# Changing a minibinder against TonB, design by design

The target is the energy transducer TonB from an unclassified Dysgonomonas.

Target sequence: MRIFKTTLLILLTTLAINLNAQNEIIINKALEIQCEEDSNEESTEEKPYVFVEQMPSFVGAEMAMVEFIHTNLVYPEEALKEGVQGRIVIRFVVTRDGDLTGITVLRGIGHGCDEEAVRIVESMPRWTPGSQNGVAVPVYYTLIVPFRLPAKDTGVAD

Starting binder: SSFDEEEIPLVQIIRQLYGYYIDGDEDIDLDVPGLSEEDIEELFELVDEVFEEDKFDEDDSYEEIEKKFEKIAEKFKEKKKKKKKQ

Backbone model:
Amino acid sequence: MRIFKTTLLILLTTLAINLNAQNEIIINKALEIQCEEDSNEESTEEKPYVFVEQMPSFVGAEMAMVEFIHTNLVYPEEALKEGVQGRIVIRFVVTRDGDLTGITVLRGIGHGCDEEAVRIVESMPRWTPGSQNGVAVPVYYTLIVPFRLPAKDTGVAD
Amino acid sequence: SSFDEEEIPLVQIIRQLYGYYIDGDEDIDLDVPGLSEEDIEELFELVDEVFEEDKFDEDDSYEEIEKKFEKIAEKFKEKKKKKKKQ
């Protein structure tokens, strides 16, 4: 326990308390970045909608999508061996053409399941695009993919 | 069928909010027609309430997950009715 360590701690806390000057530097840099972004915003960028009058849908509606996922899901060997179960949450964009892009795993369970959920989405047929005022537009979609071992475990080892 | 237009849009809103809730992106600016920022905050609270009940049981079927979205929609509609009576 030396005076040097106590003095250093006080100096560090004083520097933290004086973050006001650093906050102004960060704010000024943020203003500069915002000016650059304004200059780069001449190119129009279409952001996907989150909510539209007609949301996108899988062809054949929810029941067909559930059947597609169930039929195409291949339980990863690692997940089977370790008894891994859970919900994977995926977000993607349904384009105005009904293609699926920007596939992102928001919540994964690992053990190869995340990759399998992505593969299933990549294998889907073209969706019915979302629309606003009768015009097809790109829209985000959130998909939940449950990974469940069969209720009768004796059938799983086949 | 239980796929009426009124229920489907609210359930679809809740599904999208669930994605942001899971991502931890609660401060996103969502412009949802017919819903205030307070309504969206209430929906996030209902998502948290309903899905937190099951954090020990992760074997939900698709049907069970869909029923949770419907439960959230019903709870929200009930809260809106109480506020209108006041």
């Amino acid at each position: 326990m030396r005076i040097f360590k106590t003095t250093l701690l006080i100096l560090l806390t004083t520097l933290a308390i004086n973050l006001n000057a650093q906050n102004e530097i960060i704010i000024n840099k943020a203003l500069e970045i915002q000016c650059e972004e304004d200059s780069n915003e001449e190119s129009t960028e279409e952001k996907p909608y989150v909510f539209v009058e007609q949301m996108p849908s899988f062809v054949g509606a929810e029941m067909a999508m559930v059947e597609f996922i169930h039929t195409n899901l291949v339980y990863p060997e690692e997940a089977l061996k370790e008894g891994v179960q859970g919900r994977i949450v995926i977000r993607f964009v349904v384009t105005r053409d009904g293609d699926l892009t920007g596939i992102t795993v928001l919540r994964g369970i690992g053990h190869g399941c995340d990759e399998e959920a992505v593969r299933i989405v990549e294998s889907m047929p073209r969706w019915t695009p979302g629309s606003q005022n009768g015009v097809a537009v790109p829209v985000y979609y959130t998909l939940i993919v449950p990974f469940r071992l069969p209720a009768k475990d004796t059938g799983v080892a086949d | 069928s239980s796929f009426d237009e009124e229920e489907i849009p609210l359930v679809q809103i809740i599904r999208q909010l669930y994605g942001y809730y899971i991502d931890g992106d609660e401060d996103i600016d969502l412009d949802v027609p017919g819903l205030s920022e307070e309504d969206i905050e209430e929906l996030f609270e209902l998502v948290d309430e309903v899905f937190e009940e099951d954090k020990f049981d992760e074997d939900d079927s698709y049907e069970e997950i869909e029923k949770k979205f419907e439960k959230i929609a019903e709870k929200f509609k009930e809260k809106k009715k109480k506020k209108k009576k006041q």

Every structure and binding outcome here is a computational prediction, not an assay result.

## Design 1: Tyr18Met

Q: Tyr18, in the binder's first helix, rests against TonB's Val89 and Ile144. Is Tyr18Met predicted to be better, worse or a tie?

A: Far worse, with no reliable bound structure. Flexible methionine probably covers this hydrophobic strand surface less well than an aromatic ring.

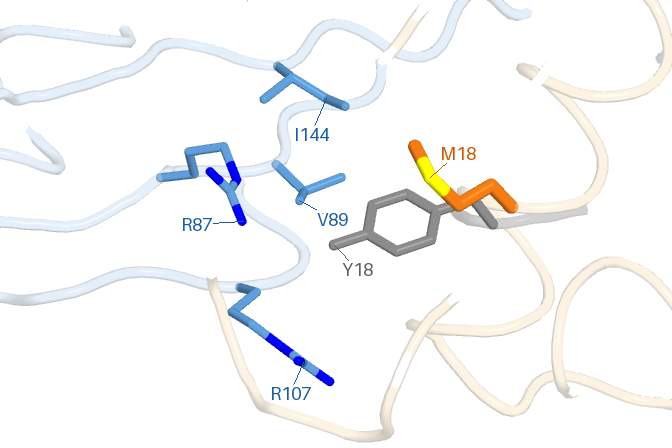
Tyr18Met near TonB's Val89 and Ile144, with the old side chain gray, the new one orange and target residues blue. Here and below, any dashes link polar atoms that lie close in one sampled model; the text counts only contacts that most of the models share.

## Design 2: Asp59Ser

Q: The binder's loop residue Asp59 makes a backbone hydrogen bond to TonB's Arg148. Does Asp59Ser send predicted binding up, down or leave it flat?

A: Up, making this the current lead. Serine keeps the bond and also meets TonB's Gln85, so a small, neutral side chain may fit here more easily.

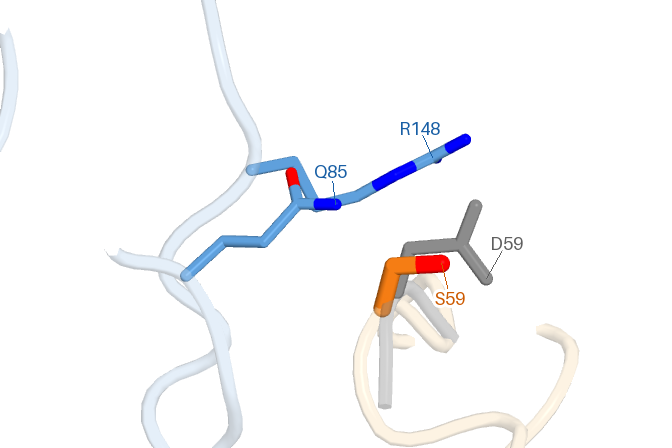
Asp59Ser with TonB's Gln85 and Arg148.

## Design 3: Leu30Ile/Phe51Leu

Q: The binder's loop residue Leu30 touches TonB's Val50, while its second-helix Phe51 grazes TonB's Arg87. Which way does modelled binding move?

A: Sharply downward, leaving no dependable placement. Both changes keep hydrophobic character, so shape may matter, but the contacts don't explain the loss.

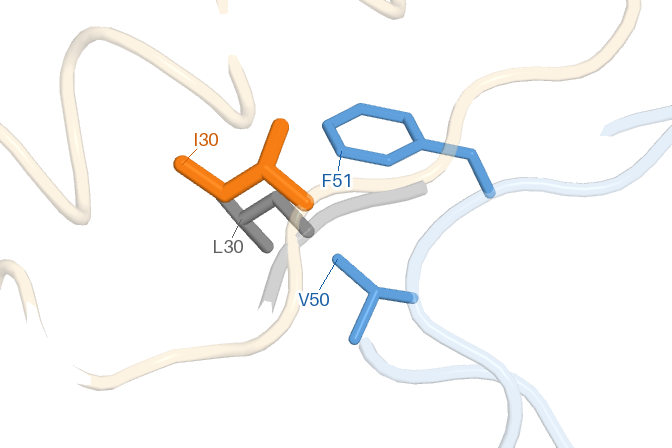
Leu30Ile with TonB's Val50 and Phe51.

## Design 4: Tyr20His/Ile22Met/Ser59Ala/Asp60His

Q: In the binder, Tyr20 touches TonB's Val50 and Arg91, and Ile22 its Val89, Leu106 and Arg107. Ser59 meets target Gln85 and Arg148, and Asp60 forms a salt bridge with target Arg87. Should this design bind worse than the current lead?

A: Yes, worse is the prediction. His20 retains only Val50 and Met22 only Arg107, while Ala59 loses the backbone bond and His60 the salt bridge. These losses probably add up.

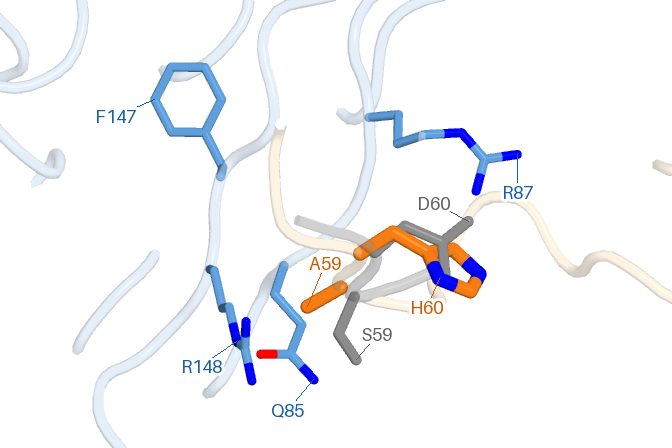
Ser59Ala/Asp60His with TonB's Gln85, Arg87 and Arg148.

## Design 5: Gln16Asn/Tyr20Arg/Asp23Asn/Lys67Glu

Q: The binder's first-helix Gln16 hydrogen-bonds to the backbone of TonB's Val50, Tyr140 and Thr142. Binder Tyr20 and Asp23 both engage TonB's Arg91, the latter through a salt bridge; Lys67 has no steady partner. What is the expected net effect?

A: A large loss, with no convincing complex. Shortening Gln16 may break its bonds, and the changes at 20 and 23 could leave the target arginine facing unwelcome positive charge.

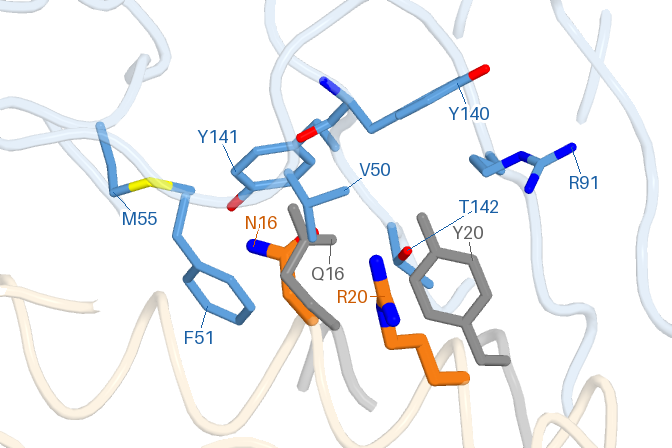
Gln16Asn/Tyr20Arg with TonB's Val50, Arg91, Tyr140 and Thr142.

## Design 6: Gln16Leu/Leu30Phe/Asp60Pro/Phe69Val

Q: Besides Gln16's hydrogen bonds, these binder positions supply Leu30 against TonB's Val50, Asp60 paired with its Arg87, and third-helix Phe69 against its Ile144. Is the prediction better, worse or a tie?

A: Far worse, and the binder cannot be placed reliably. Leucine's side chain cannot hydrogen-bond, proline has no charge and valine has little reach, so several causes are plausible.

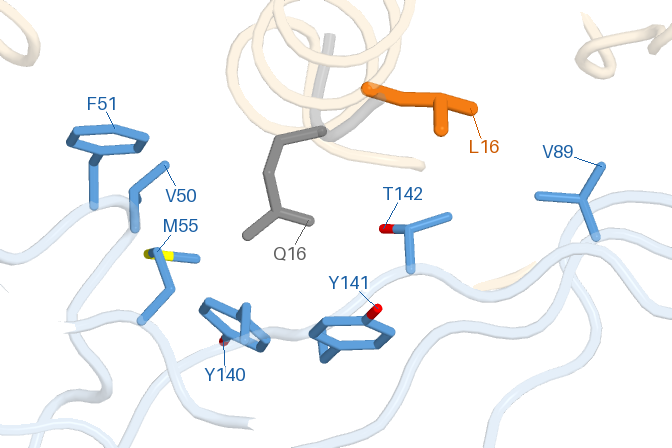
Gln16Leu with TonB's Val50, Tyr140 and Thr142.

## Design 7: Pro9Asp/Ile22Val

Q: The binder's Pro9, in a loop, has no steady target contact, while first-helix Ile22 sits against TonB's Val89, Leu106 and Arg107. Is computed binding up, down or flat?

A: Up, and both changes join the current lead. Asp9 brushes TonB's Glu53, Val22 keeps Val89 and Arg107, and binder Ser59 leaves Gln85. Binder Glu58 gains a backbone hydrogen bond with target Gly86, which may help, though neither change can be credited alone.

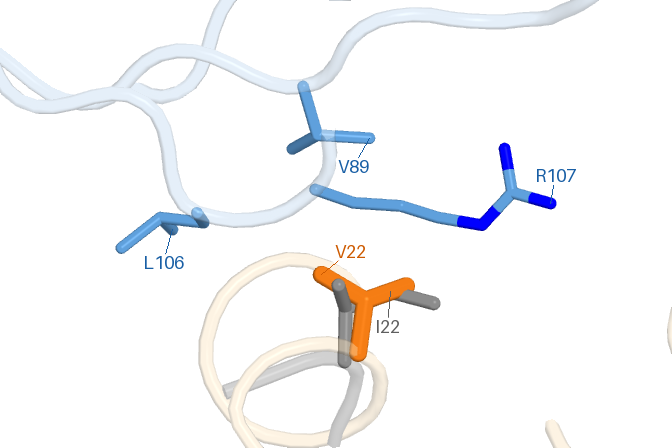
Ile22Val with TonB's Val89, Leu106 and Arg107.

## Design 8: Tyr18Met/Asp54Trp

Q: Binder Tyr18 covers TonB's Val89 and Ile144, and second-helix Asp54 just reaches its Arg87. In which direction does predicted binding go?

A: Downward. Trp54 lies against Arg87 and Ile144, but Met18 loses Val89. The binder shifts, and its Glu58 lets go of target Gly86 and Arg107. Added bulk apparently fails to make up for the missing tyrosine.

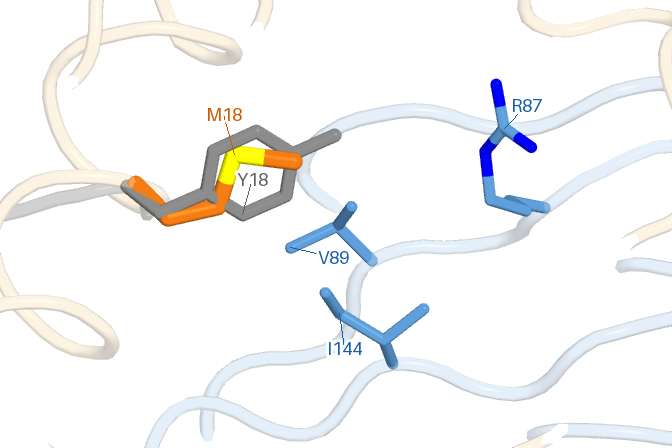
Tyr18Met with TonB's Arg87, Val89 and Ile144.

## Design 9: Gln16Phe/Asp31Ser/Glu58Gln/Tyr62Arg

Q: Binder Gln16 bonds to TonB's backbone, Asp31 skims its Phe51, and Glu58 pairs with its Arg107. Third-helix Tyr62 hydrogen-bonds to TonB's Glu62 and nestles against its Met65, Val66 and Pro146. Is this design expected to bind worse?

A: Yes, much worse, with no trustworthy bound structure. Likely contributors include lost hydrogen bonds at 16, lost charge at 58 and a charged arginine in largely hydrophobic surroundings.

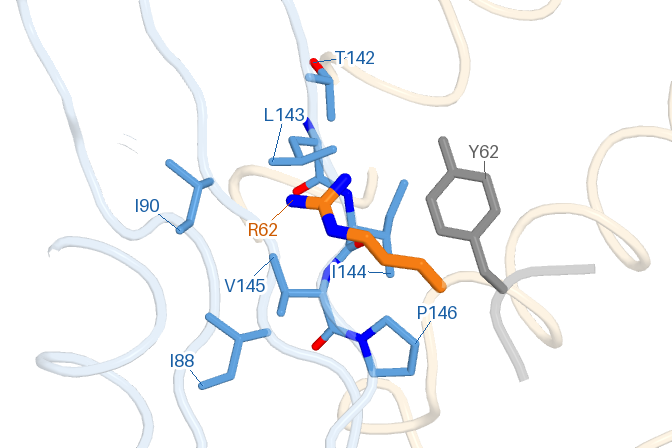
Tyr62Arg, laid onto the earlier design's pose, with TonB's Ile144, Val145 and Pro146.

## Design 10: Gln16Asn/Asp23Asn/Phe56Lys/Glu58Asp

Q: Binder Gln16 bonds to TonB's Val50, Tyr140 and Thr142, Asp23 touches its Leu106, and Glu58 engages its Gly86, Arg87 and Arg107. Phe56 has no steady partner. What net effect is predicted?

A: A net loss. Asn16 still bonds to Val50 and Thr142 but misses Tyr140, and Asp58 lacks the Arg107 salt bridge. Asn23 keeps Leu106, and Lys56 finds no partner. Shorter reach at 16 is one plausible cause.

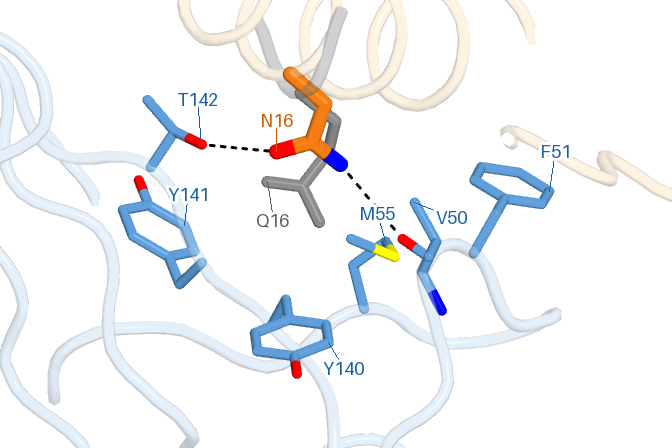
Gln16Asn with TonB's Val50, Tyr140 and Thr142.

## Design 11: Ile13Leu/Phe51Glu/Asp54Leu/Glu58Asp

Q: The binder's first-helix Ile13 touches TonB's Phe51. The binder's own Phe51, Asp54 and Glu58 all border target Arg87, with Glu58 also pairing with Arg107. Is modelled binding better, worse or tied?

A: Better, and all four changes enter the current lead. Leu13 keeps its contact, Glu51 forms a salt bridge with Arg107, Leu54 makes a backbone bond to Arg87, and Asp58 bonds to TonB's Gln85. Binder Asp60 loses its Arg87 salt bridge, but the new pairings appear to outweigh that.

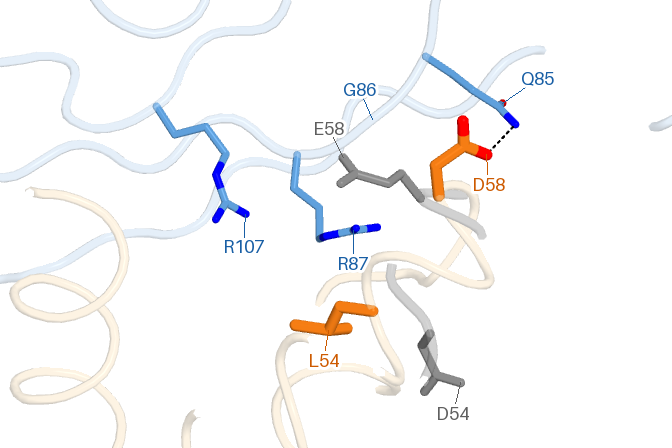
Glu58Asp/Asp54Leu with TonB's Gln85, Arg87 and Arg107.

## Design 12: Gln12Tyr/Tyr18Glu/Ser61Thr/Ile65Met

Q: Binder Gln12 meets TonB's Met55, Tyr18 its Arg107 and Ile144, Ser61 its Arg148, and third-helix Ile65 its Arg87 and Ile144. Does predicted binding go up, down or stay flat?

A: Far down. Tyr12 keeps Met55, but the other new side chains only skim the target, and the binder shifts. Stripping hydrophobic cover from Ile144 probably contributes.

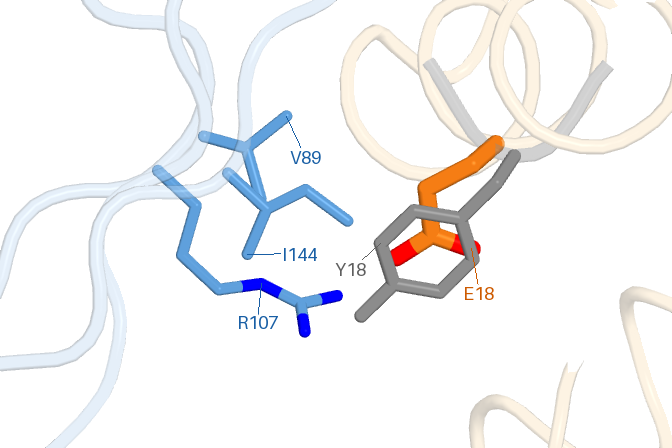
Tyr18Glu with TonB's Val89, Arg107 and Ile144.

## Design 13: Ile8Leu/Arg15Thr/Gln16Phe/Val22Met

Q: Binder Ile8 touches TonB's Phe51, Arg15 bonds to its Tyr141 and Thr142, Gln16 bonds to its backbone, and Val22 meets its Val89, Leu106 and Arg107. Which way does computed binding move?

A: Steeply downward. Leu8 loses contact and Met22 keeps only Arg107. Thr15 and Phe16 still touch the target but make no hydrogen bonds to it, suggesting that packing alone is a poor substitute here.

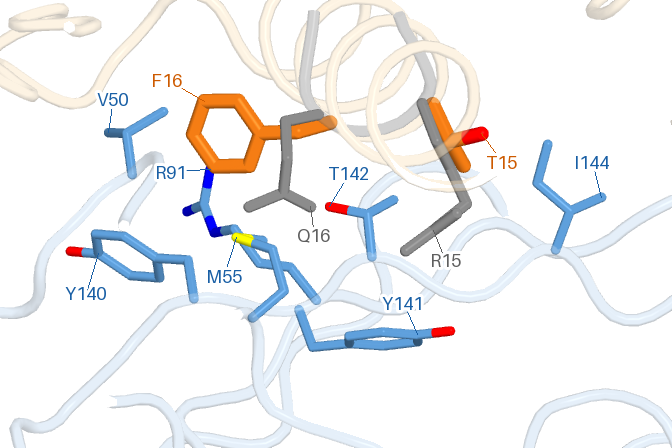
Gln16Phe/Arg15Thr with TonB's Val50, Tyr140, Tyr141 and Thr142.

## Design 14: Glu66Ser

Q: Glu66, in the binder's third helix, sits near TonB's Glu62, another negative charge. Should Glu66Ser bind worse?

A: No, the prediction is about the same, and the current lead stays. Serine only brushes Glu62, and the repulsion it removes was probably mild.

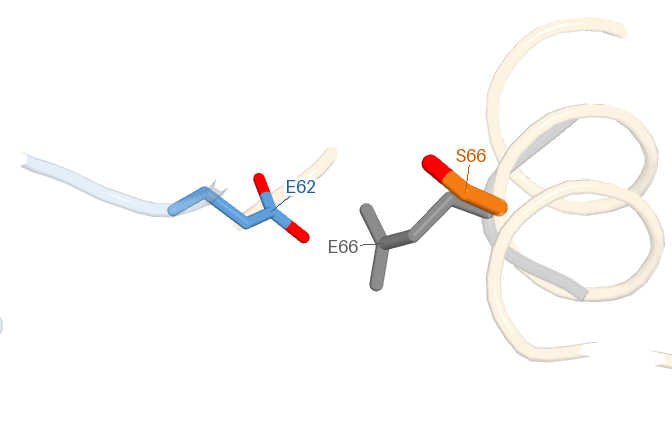
Glu66Ser with TonB's Glu62.

## Design 15: Lys55Asp/Asp60Leu/Glu66Ser/Lys77Leu

Q: The binder's second-helix Lys55 grazes TonB's Arg87, and Asp60 its Pro146 and Arg148. Binder Glu66 neighbors target Glu62, while Lys77 has no steady partner. What is the expected net effect?

A: A net gain, and all four changes pass into the current lead. Asp55 forms salt bridges with TonB's Arg87 and Arg107, and binder Glu51 and Tyr18 now bond to Arg87 too. Leu60, Ser66 and Leu77 make little or no contact. The charge reversal is the likeliest cause, though it is not tested alone.

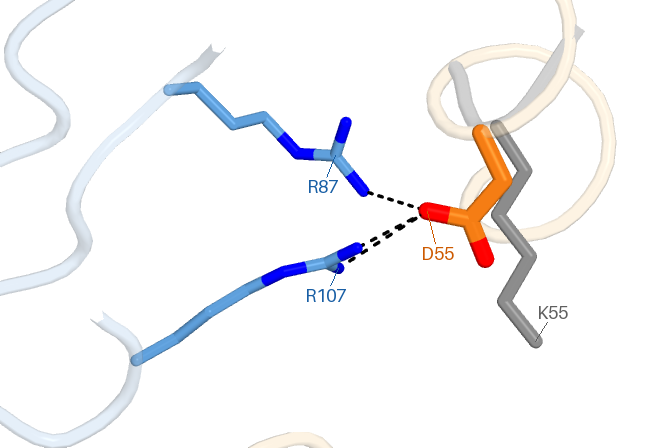
Lys55Asp with TonB's Arg87 and Arg107.

## Design 16: Ile8Arg/Asp31Tyr/Glu51Leu/Ile65Phe

Q: Binder Ile8 touches TonB's Phe51, Glu51 pairs with its Arg87 and Arg107, and Ile65 rests on its Ile144. Asp31 has no steady partner. Is the prediction better, worse or a tie?

A: Far worse. Arg8 and Tyr31 find no partner, and Leu51 cannot form salt bridges. Phe65 touches Arg87 and Ile144, but the binder shifts, and its Tyr18 and Asp55 lose their bonds to Arg87. Disrupting that charged network probably costs much of the difference.

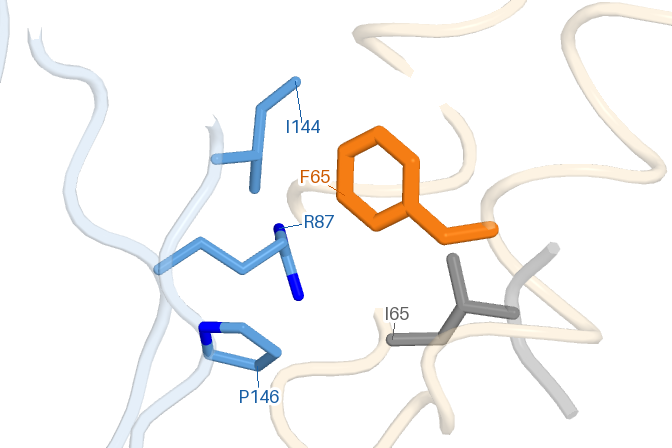
Ile65Phe with TonB's Arg87, Ile144 and Pro146.

## What TonB wants from a binder

The best overall is design 15, with a confidently modelled interface and far better predicted binding than the start.

Final binder: SSFDEEEIDLVQLIRQLYGYYVDGDEDIDLDVPGLSEEDIEELFELVDEVEEELDFDDSLSYEEISKKFEKIAEKFLEKKKKKKKQ

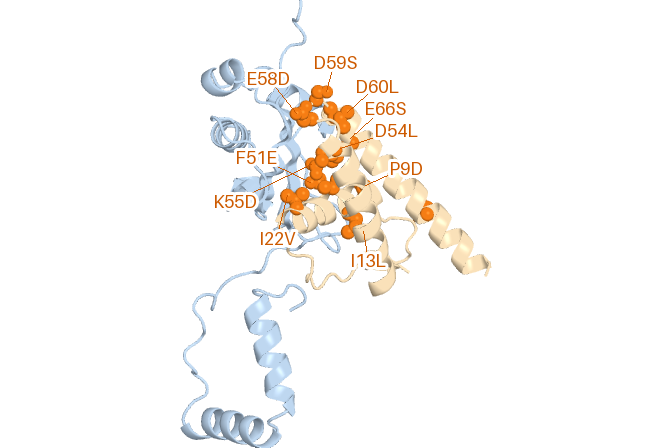
The final complex, with TonB pale blue, the binder pale orange and side chains that differ from the start as orange spheres.

The predictions favor glutamine at binder position 16, long and polar enough to bond to the backbone of TonB's Val50, Tyr140 and Thr142. Every design replacing it does worse, though always alongside other changes. They also favor tyrosine at 18, over the target's Val89 and Ile144.

Acidic side chains at binder positions 51 and 55 suit TonB's Arg87 and Arg107, and a small serine suits 59. Binder Arg15 and Asp23 add salt bridges to target Glu62 and Arg91.

Hydrophobic contacts complete the modelled interface: binder positions 8, 13 and 32 against TonB's Phe51, 20 and 30 against its Val50, a compact valine at 22 against its Leu106, and 65 and 69 against its Ile144. Binder Tyr62 lies against target Met65, Val66 and Pro146.

The predictions argue against losing the ring at 18, trading hydrogen bonds for bulk at 16, or removing the negative charge at 51.